The starting design is a 63-residue minibinder that sets one helix against a largely hydrophobic surface of its target and pairs a short strand with the target's backbone. That target is the endoribonuclease YbeY from candidate phyla bacteria.

Target sequence: MPSAIMTIEFINHQEWGIDLKPFDPLIERLKEHVPFEQDGILNVIFVNDTYIQALNKAYRKIDAPTDVLSFNYQTDGHFSNLIGEIYISVDTAQKQAEAFHHSFSDELNKLFVHGFLHIHGHDHEYDEDYKMMHAIECEVLGGEI

Starting design: MTERERRMARIAEALERMYLGALLILLAAIEEQGPEDSPEVREVRRLVQEEIKARGNFKLYAA

Computed backbone of the complex, before any changes:
């Protein structure tokens, strides 16, 4: 019986090395909580504050960095295999990890899960989406966000 | 094929390989040049717009 197959590609588009090993068990737990209804590729792109600020300005008209921007593709055209793109600022993640007193890796996990859930239909369309999204985040990340 | 046509073909191929975020940043940078656009910049802008359109519809989420 066919099931949706999703490939997650991690792209490091900034100068610091990123340890990708923590994402493996995280992806497995996400698969247990989120039905994959779309085949395709999800690109997760690590950037710096300058890059994500430019993207935020270009699309949202907000000239400031942010921690995560996610694009959900809503077409079955030529790029129907593309599910979306998640941009994570490692600079903002580092600052937030320090502010929240947890590791850089923990913060990257949090931001990845947050962006992932948005891509898979846990958006603002219903007020219940925020509660469900938070519950899944807690389960996948081990309780503390 | 002229040198200009060859250059535009190379640009179009490069645009096809770019992530959506990079295309959006590039388009915004081109549009900030405004009324001083050269004919070449206008053609590049058109190519970028066509590539973004070819990607289809998308929705942005921010944390």
């Amino acid at each position: 019986m066919p099931s949706a197959i999703m490939t997650i590609e991690f792209i490091n588009h900034q100068e610091w090395g990123i340890d990708l090993k923590p994402f493996d068990p995280l992806i497995e737990r996400l698969k247990e909580h989120v039905p994959f209804e779309q085949d395709g590729i999800l690109n997760v792109i690590f950037v710096n504050d300058t890059y994500i600020q430019a993207l935020n300005k270009a699309y949202r008209k907000i000239d400031a960095p942010t921690d995560v921007l996610s694009f959900n593709y809503q077409t079955d055209g030529h790029f129907s295999n593309l599910i979306g793109e998640i941009y994570i600022s490692v600079d903002t993640a580092q600052k937030q990890a320090e502010a929240f007193h947890h590791s850089f890796s923990d913060e990257l996990n949090k931001l990845f899960v947050h962006g992932f859930l948005h891509i898979h239909g846990h958006d603002h369309e219903y007020d219940e989406d925020y509660k469900m999204m938070h519950a899944i985040e807690c389960e996948v990340l081990g309780g503390e966000i | 094929m002229t040198e200009r046509e060859r250059r535009m073909a190379r640009i179009a191929e490069a645009l096809e390989r770019m992530y959506l975020g990079a295309l959006l940043i590039l388009l915004a940078a081109i549009e900030e040049q405004g009324p001083e656009d050269s004919p070449e910049v206008r053609e590049v802008r058109r190519l970028v717009q066509e590539e973004i359109k070819a990607r289809g519809n998308f929705k942005l989420y921010a944390a």

On the binder's second helix, L20, L24, I25 and A28 face the target, with Y19 in the loop just before them. The binder's tail, residues 57 to 63, runs alongside target residues Q74 to V68. All structures and binding effects here are computed rather than measured.

## Candidate 1

Problem: Could L20I and F58N give the binder a tighter hold on the target?

Solution: No, the predicted hold is looser than the starting design's. Binder F58 lies against target Y59, F71 and Y73, whereas N58 loses F71 and trades packing on Y59 for a hydrogen bond. Binder I20 keeps leucine's partners, so the missing aromatic ring is a plausible cause, though the two mutations cannot be separated.

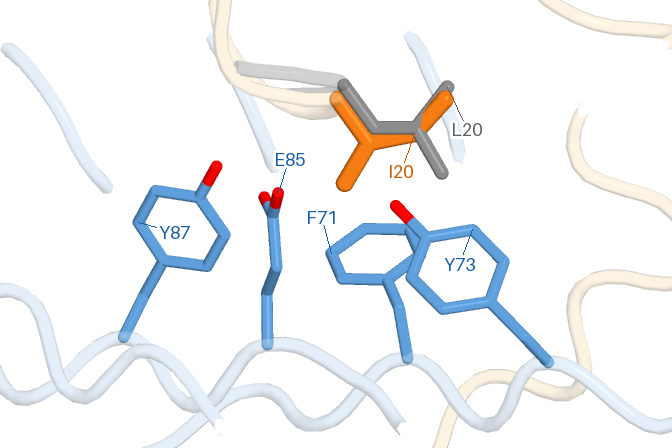
L20I, with the old side chain in gray, the new one in orange, and target F71, Y73, E85 and Y87 in blue. Here and below, any dashes link polar atoms that lie close in one sampled model; the description keeps to bonds found in a majority of the models.

## Candidate 2

Problem: Tighter or looser binding after A54R and N57P?

Solution: Tighter, by prediction. Binder A54 only grazes target F79, while the longer R54 rests against it. Binder P57 keeps the backbone hydrogen bond to target Q74 and adds packing there, and proline may also stiffen the loop leading into the strand. Either mutation could be responsible, and both are carried forward in the best design so far.

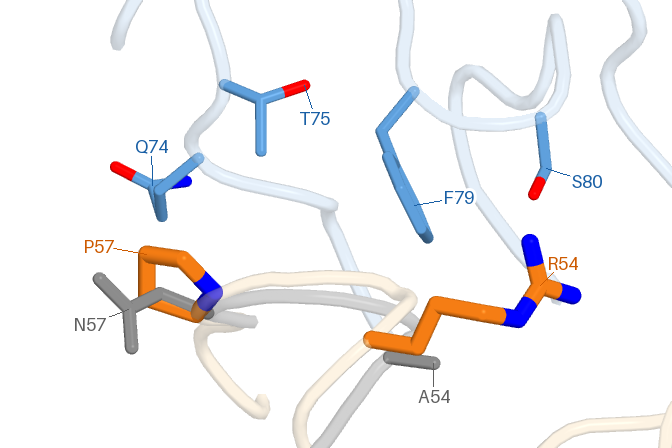
N57P and A54R near target Q74, T75, F79 and S80.

## Candidate 3

Problem: Is R54V with F58L an upgrade over the best design so far?

Solution: No, it is a large downgrade in predicted binding. Binder V54 touches target H78 instead of F79. Binder L58 keeps target Y73 but loses Y59 and F71, which suggests that being hydrophobic is not enough to span these three rings.

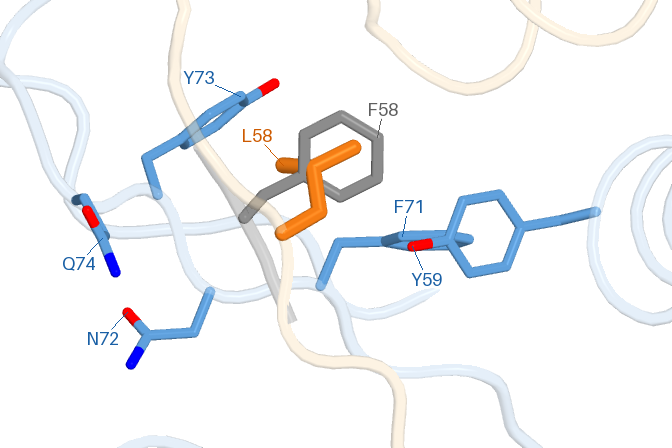
F58L among target Y59, F71 and Y73.

## Candidate 4

Problem: If we make I25L and K59Y, do we lose affinity?

Solution: Yes, predicted affinity falls. Binder L25 still meets target Y51, A54 and L55, and binder Y59 adds a hydrogen bond to target Q74. However, binder L24, A28 and E32 lose their respective contacts with target Y59, A58 and K57, hinting that the helix sits less snugly.

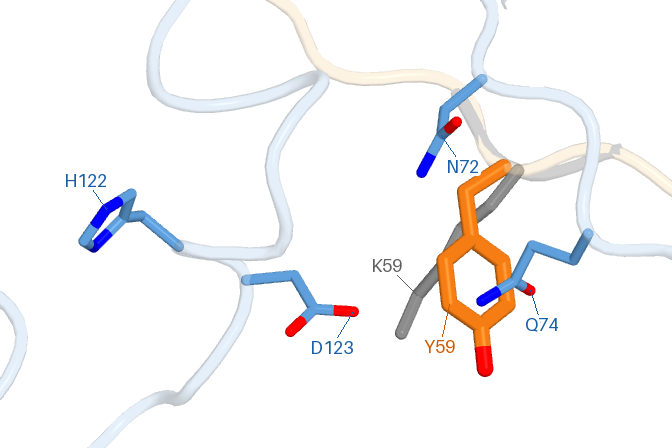
K59Y beside target N72, Q74, H122 and D123.

## Candidate 5

Problem: Is it correct to say that the candidate with L20M and A28R outperforms the best design so far?

Solution: No, it is predicted to underperform. Binder M20 keeps target Y73 but loses F71. Binder R28 still touches target A58, yet brings its positive charge close to target K61, where repulsion is likely.

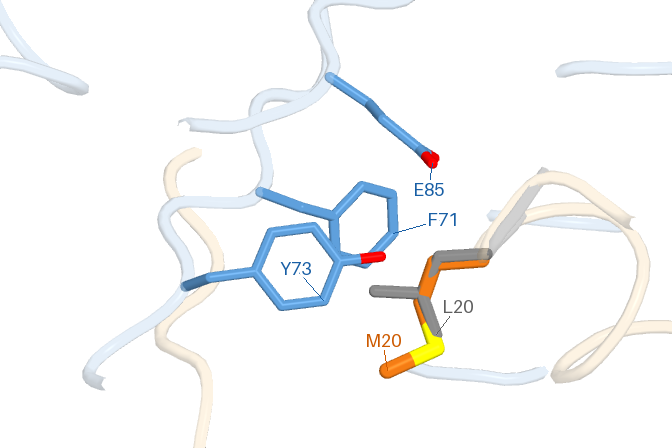
L20M beside target F71, Y73 and E85.

## Candidate 6

Problem: Could Y19N and A62F tighten the binder's hold?

Solution: No, the modelled hold loosens. Binder Y19 covers target I11, I45 and E85, and the smaller, polar N19 no longer reaches I11. Binder F62 touches target R60 just as alanine does, but neighbouring binder A63 loses its backbone hydrogen bond to target V68, perhaps because the ring displaces the tail.

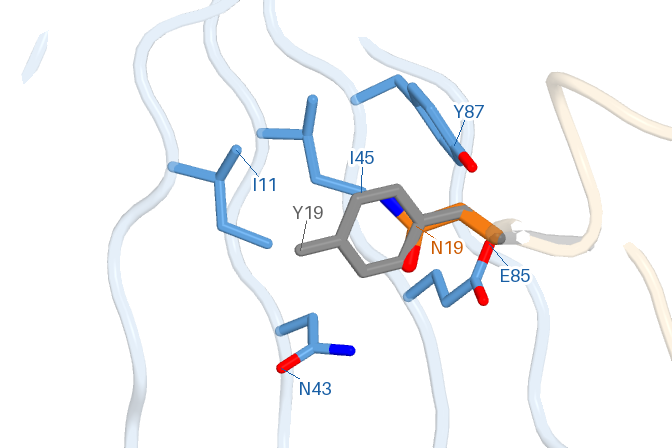
Y19N near target I11, I45 and E85.

## Candidate 7

Problem: Is binding tighter or looser after G21A and A63G?

Solution: Looser, as computed. Binder A21 gains packing against target Y51, L55 and Y87 but gives up glycine's backbone hydrogen bond to E85, so even a methyl group may crowd this spot. Binder G63 stays hydrogen-bonded to target V68, exchanging its packing there for a hydrogen bond to target H114.

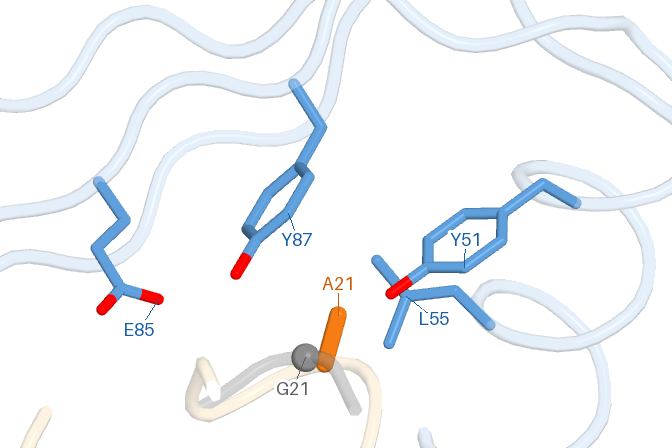
G21A among target Y51, L55, E85 and Y87.

## Candidate 8

Problem: Do Y19L and P57E upgrade the best design so far?

Solution: No, they are a predicted downgrade. Binder L19 keeps tyrosine's partners and adds target N43, while binder E57 keeps both the bond and the packing with target Q74. These contacts do not explain the decline, though losing tyrosine's broad ring or proline's rigidity might.

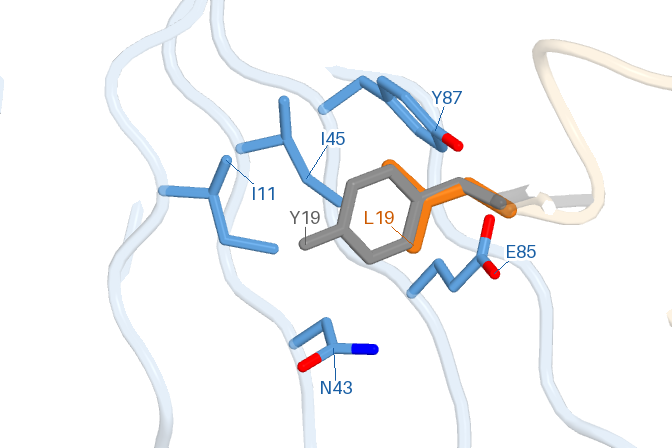
Y19L near target I11, N43, I45 and E85.

## Candidate 9

Problem: Do we lose affinity with R54Y and A62F?

Solution: Yes, affinity is expected to fall. Binder Y54 still lies on target F79, and binder F62 on target R60. Although binder Y61 gains contact with target N72, the backbone bond between binder A63 and target V68 disappears, as in candidate 6. The repeat suggests that bulk at position 62 disturbs the end of the strand.

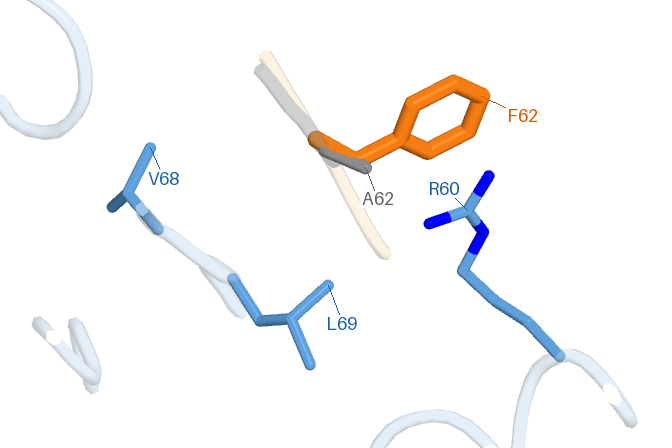
A62F beside target R60, V68 and L69.

## Candidate 10

Problem: Is it fair to say that the candidate with R54L and F58K outperforms the best design so far?

Solution: No, it is predicted to underperform by a wide margin. Binder L54 makes no lasting contact, and binder K58 leaves the target's aromatic cluster for N72 and Q74. The backbone pairing also shifts: binder R55 and G56 bond to target Q74 in place of P57, and binder A63 loses its bond to target V68. Phenylalanine at 58 may therefore help keep the strand in register.

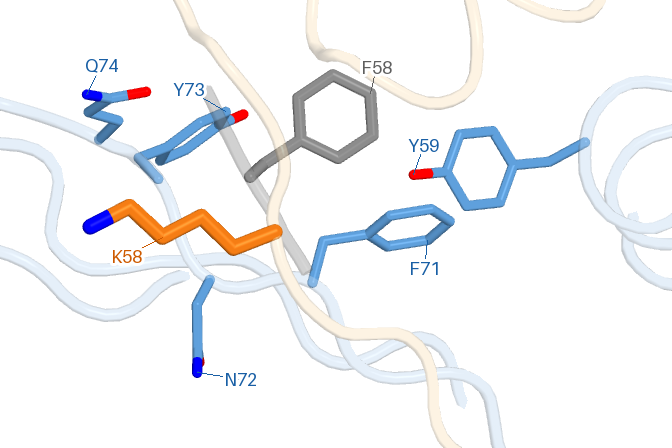
F58K with target Y59, F71, N72, Y73 and Q74.

## Candidate 11

Problem: Could L20I and A62I give the binder a firmer grip?

Solution: No, the predicted grip is weaker. Binder I20 retains target F71 and Y73, and binder I62 retains target R60. The losses lie elsewhere: binder G21 and A63 lose their hydrogen bonds to target E85 and V68, and binder R55 leaves target F79. Once again, a larger residue at 62 accompanies an unpaired end of the tail.

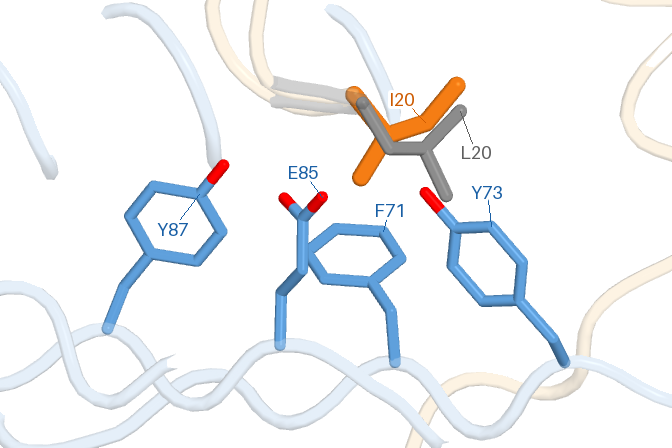
L20I next to target F71, Y73, E85 and Y87.

## Candidate 12

Problem: Tighter or looser binding with Y19E and P57T?

Solution: The prediction is looser. Binder E19 gains a hydrogen bond to target H13 but loses I11 and places a negative charge beside target E85, probably an unfavorable pairing. Binder G21 also loses its bond to E85. Binder T57 preserves the contacts with target Q74, though without proline's constraint on the backbone.

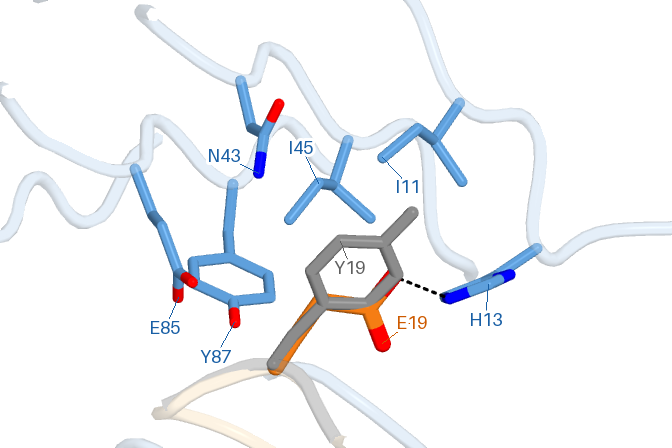
Y19E near target I11, H13, I45 and E85.

## Candidate 13

Problem: Is I25M with R55F an upgrade for binding?

Solution: No, it is a steep predicted downgrade. In the best design so far, binder I25 nestles against target Y51, A54 and L55, and binder R55 against target Y73 and F79. The candidate cannot be placed reliably on the target, so there are no new contacts to explain the drop.

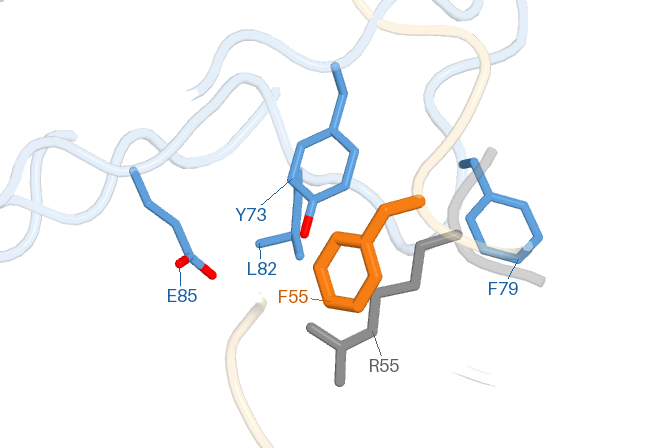
R55F, laid onto the earlier design's pose, near target Y73, F79, L82 and E85.

## Candidate 14

Problem: If we introduce L24R and K59Q, does affinity suffer?

Solution: Yes, computed affinity falls sharply. Binder L24 fits among target L55, Y59 and F71, but R24 keeps only Y59, and its charge probably suits this nonpolar patch poorly. Nearby contacts rearrange, with binder I25 losing target A54. Binder Q59 keeps its backbone bond to target N72 while its packing moves from Q74 to T75.

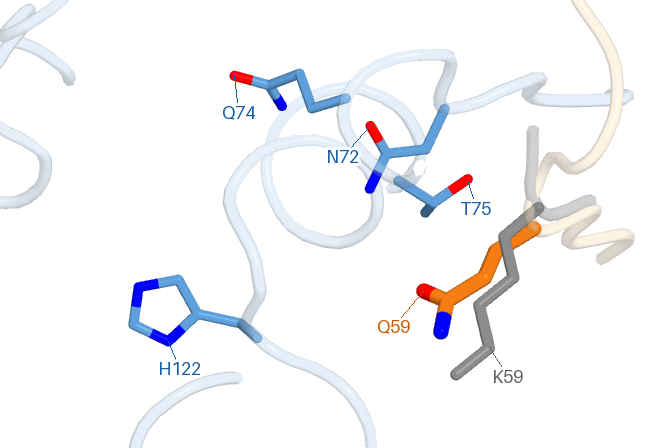
K59Q beside target N72, Q74, T75 and H122.

## Candidate 15

Problem: Is it correct to say that the candidate with L60M and A63G outperforms the best design so far?

Solution: Yes, it is predicted to outperform it. Binder M60 keeps target Y59, R60 and F71 while losing L69. Binder G63 keeps the backbone bond to target V68 and adds one to H114, and binder R55 gains a hydrogen bond to target Y73. Flexible residues may help the tail settle, but A63G also appears in the unsuccessful candidate 7, so it does not guarantee a gain. Both mutations join the best design so far.

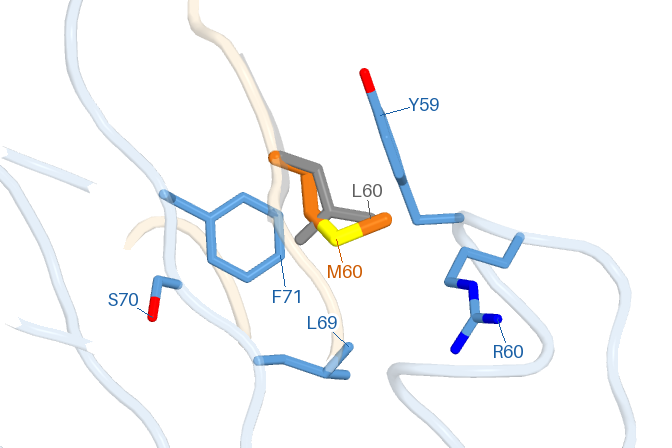
L60M among target Y59, R60, L69 and F71.

## Candidate 16

Problem: Could L20V and P57V strengthen the hold on the target?

Solution: No, the modelled hold is far looser. Binder V20 keeps leucine's partners, but binder V57 loses the backbone bond to target Q74 and only brushes the surface. Binder G21 and R55 lose hydrogen bonds to target E85 and Y73, and binder F58 parts from target Y59, suggesting a disturbance across both helix and strand.

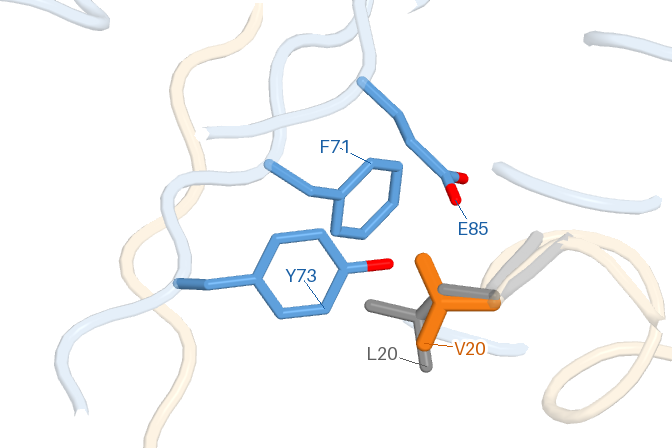
L20V beside target F71, Y73 and E85.

## Candidate 17

Problem: Tighter or looser after E32L and E51D?

Solution: Predicted binding is looser. Binder E32 forms a salt bridge with target K57, which the uncharged L32 cannot replace. Binder position 51 has no stable contact either way, so the lost bridge is the likelier cause, although E51D could act indirectly through the binder's fold.

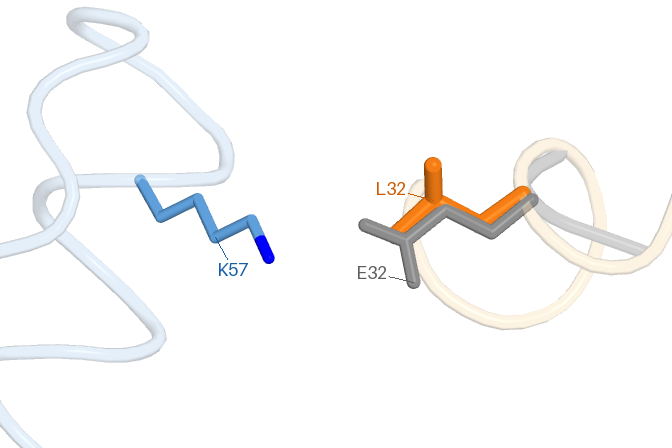
E32L near target K57.

## Candidate 18

Problem: Are L24F and A28V an upgrade over the best design so far?

Solution: No, they are a large predicted downgrade. Binder F24 still meets target L55, Y59 and F71, and binder V28 still meets target A58, so the contacts leave the drop unexplained. Both side chains grow, and they may overfill an already close fit.

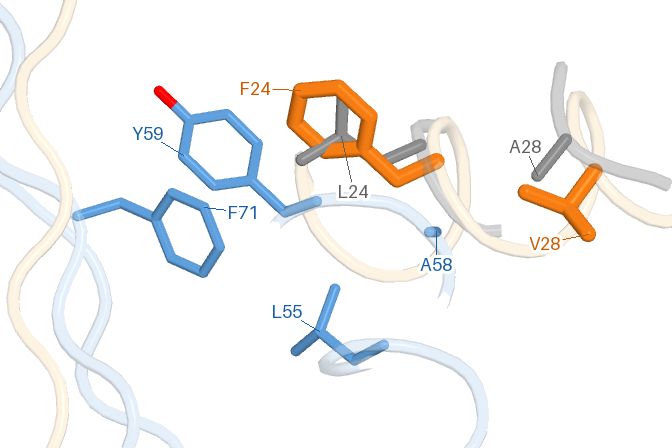
L24F and A28V against target L55, A58, Y59 and F71.

## The best design and what the target wants

The best design overall is candidate 15, which carries A54R, N57P, L60M and A63G. It is predicted to bind far better than the starting design, with a confidently modelled interface.

Final sequence: MTERERRMARIAEALERMYLGALLILLAAIEEQGPEDSPEVREVRRLVQEEIKRRGPFKMYAG

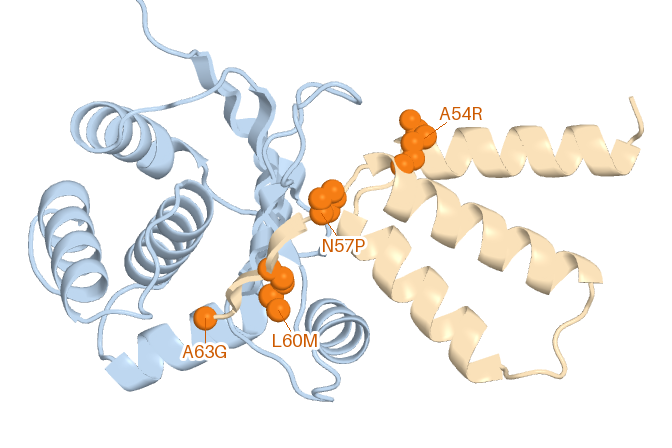
The whole final complex, with the target in pale blue, the binder in pale orange and the side chains that differ from the start as orange spheres.

Because every candidate changes two residues, preferences at single positions remain inferences. Around the binder's second helix, the predictions favor closely fitted side chains: Y19 over target I11 and I45, leucines at 20 and 24 against target F71 and its neighbours, and I25 against target Y51, A54 and L55. They also favor glycine at 21, whose backbone bonds to target E85 and Y87, a small residue at 28, and an acidic one at 32 opposite target K57.

Along the binder's tail, the predictions favor backbone pairing from target Q74 through to V68, with F58 spanning target Y59, F71 and Y73. Arginine at 54, reaching target F79, does well together with proline at 57. Methionine at 60 does well together with glycine at 63, which reaches target H114.

The predictions argue against replacing the binder's aromatic rings at 19 and 58, putting charge into the hydrophobic contacts at 24 and 58, placing like charges beside target K61 or E85, and adding bulk at binder positions 21, 24, 28 or 62. Above all, they favor side chains that fill the available space while leaving the backbone hydrogen bonds intact.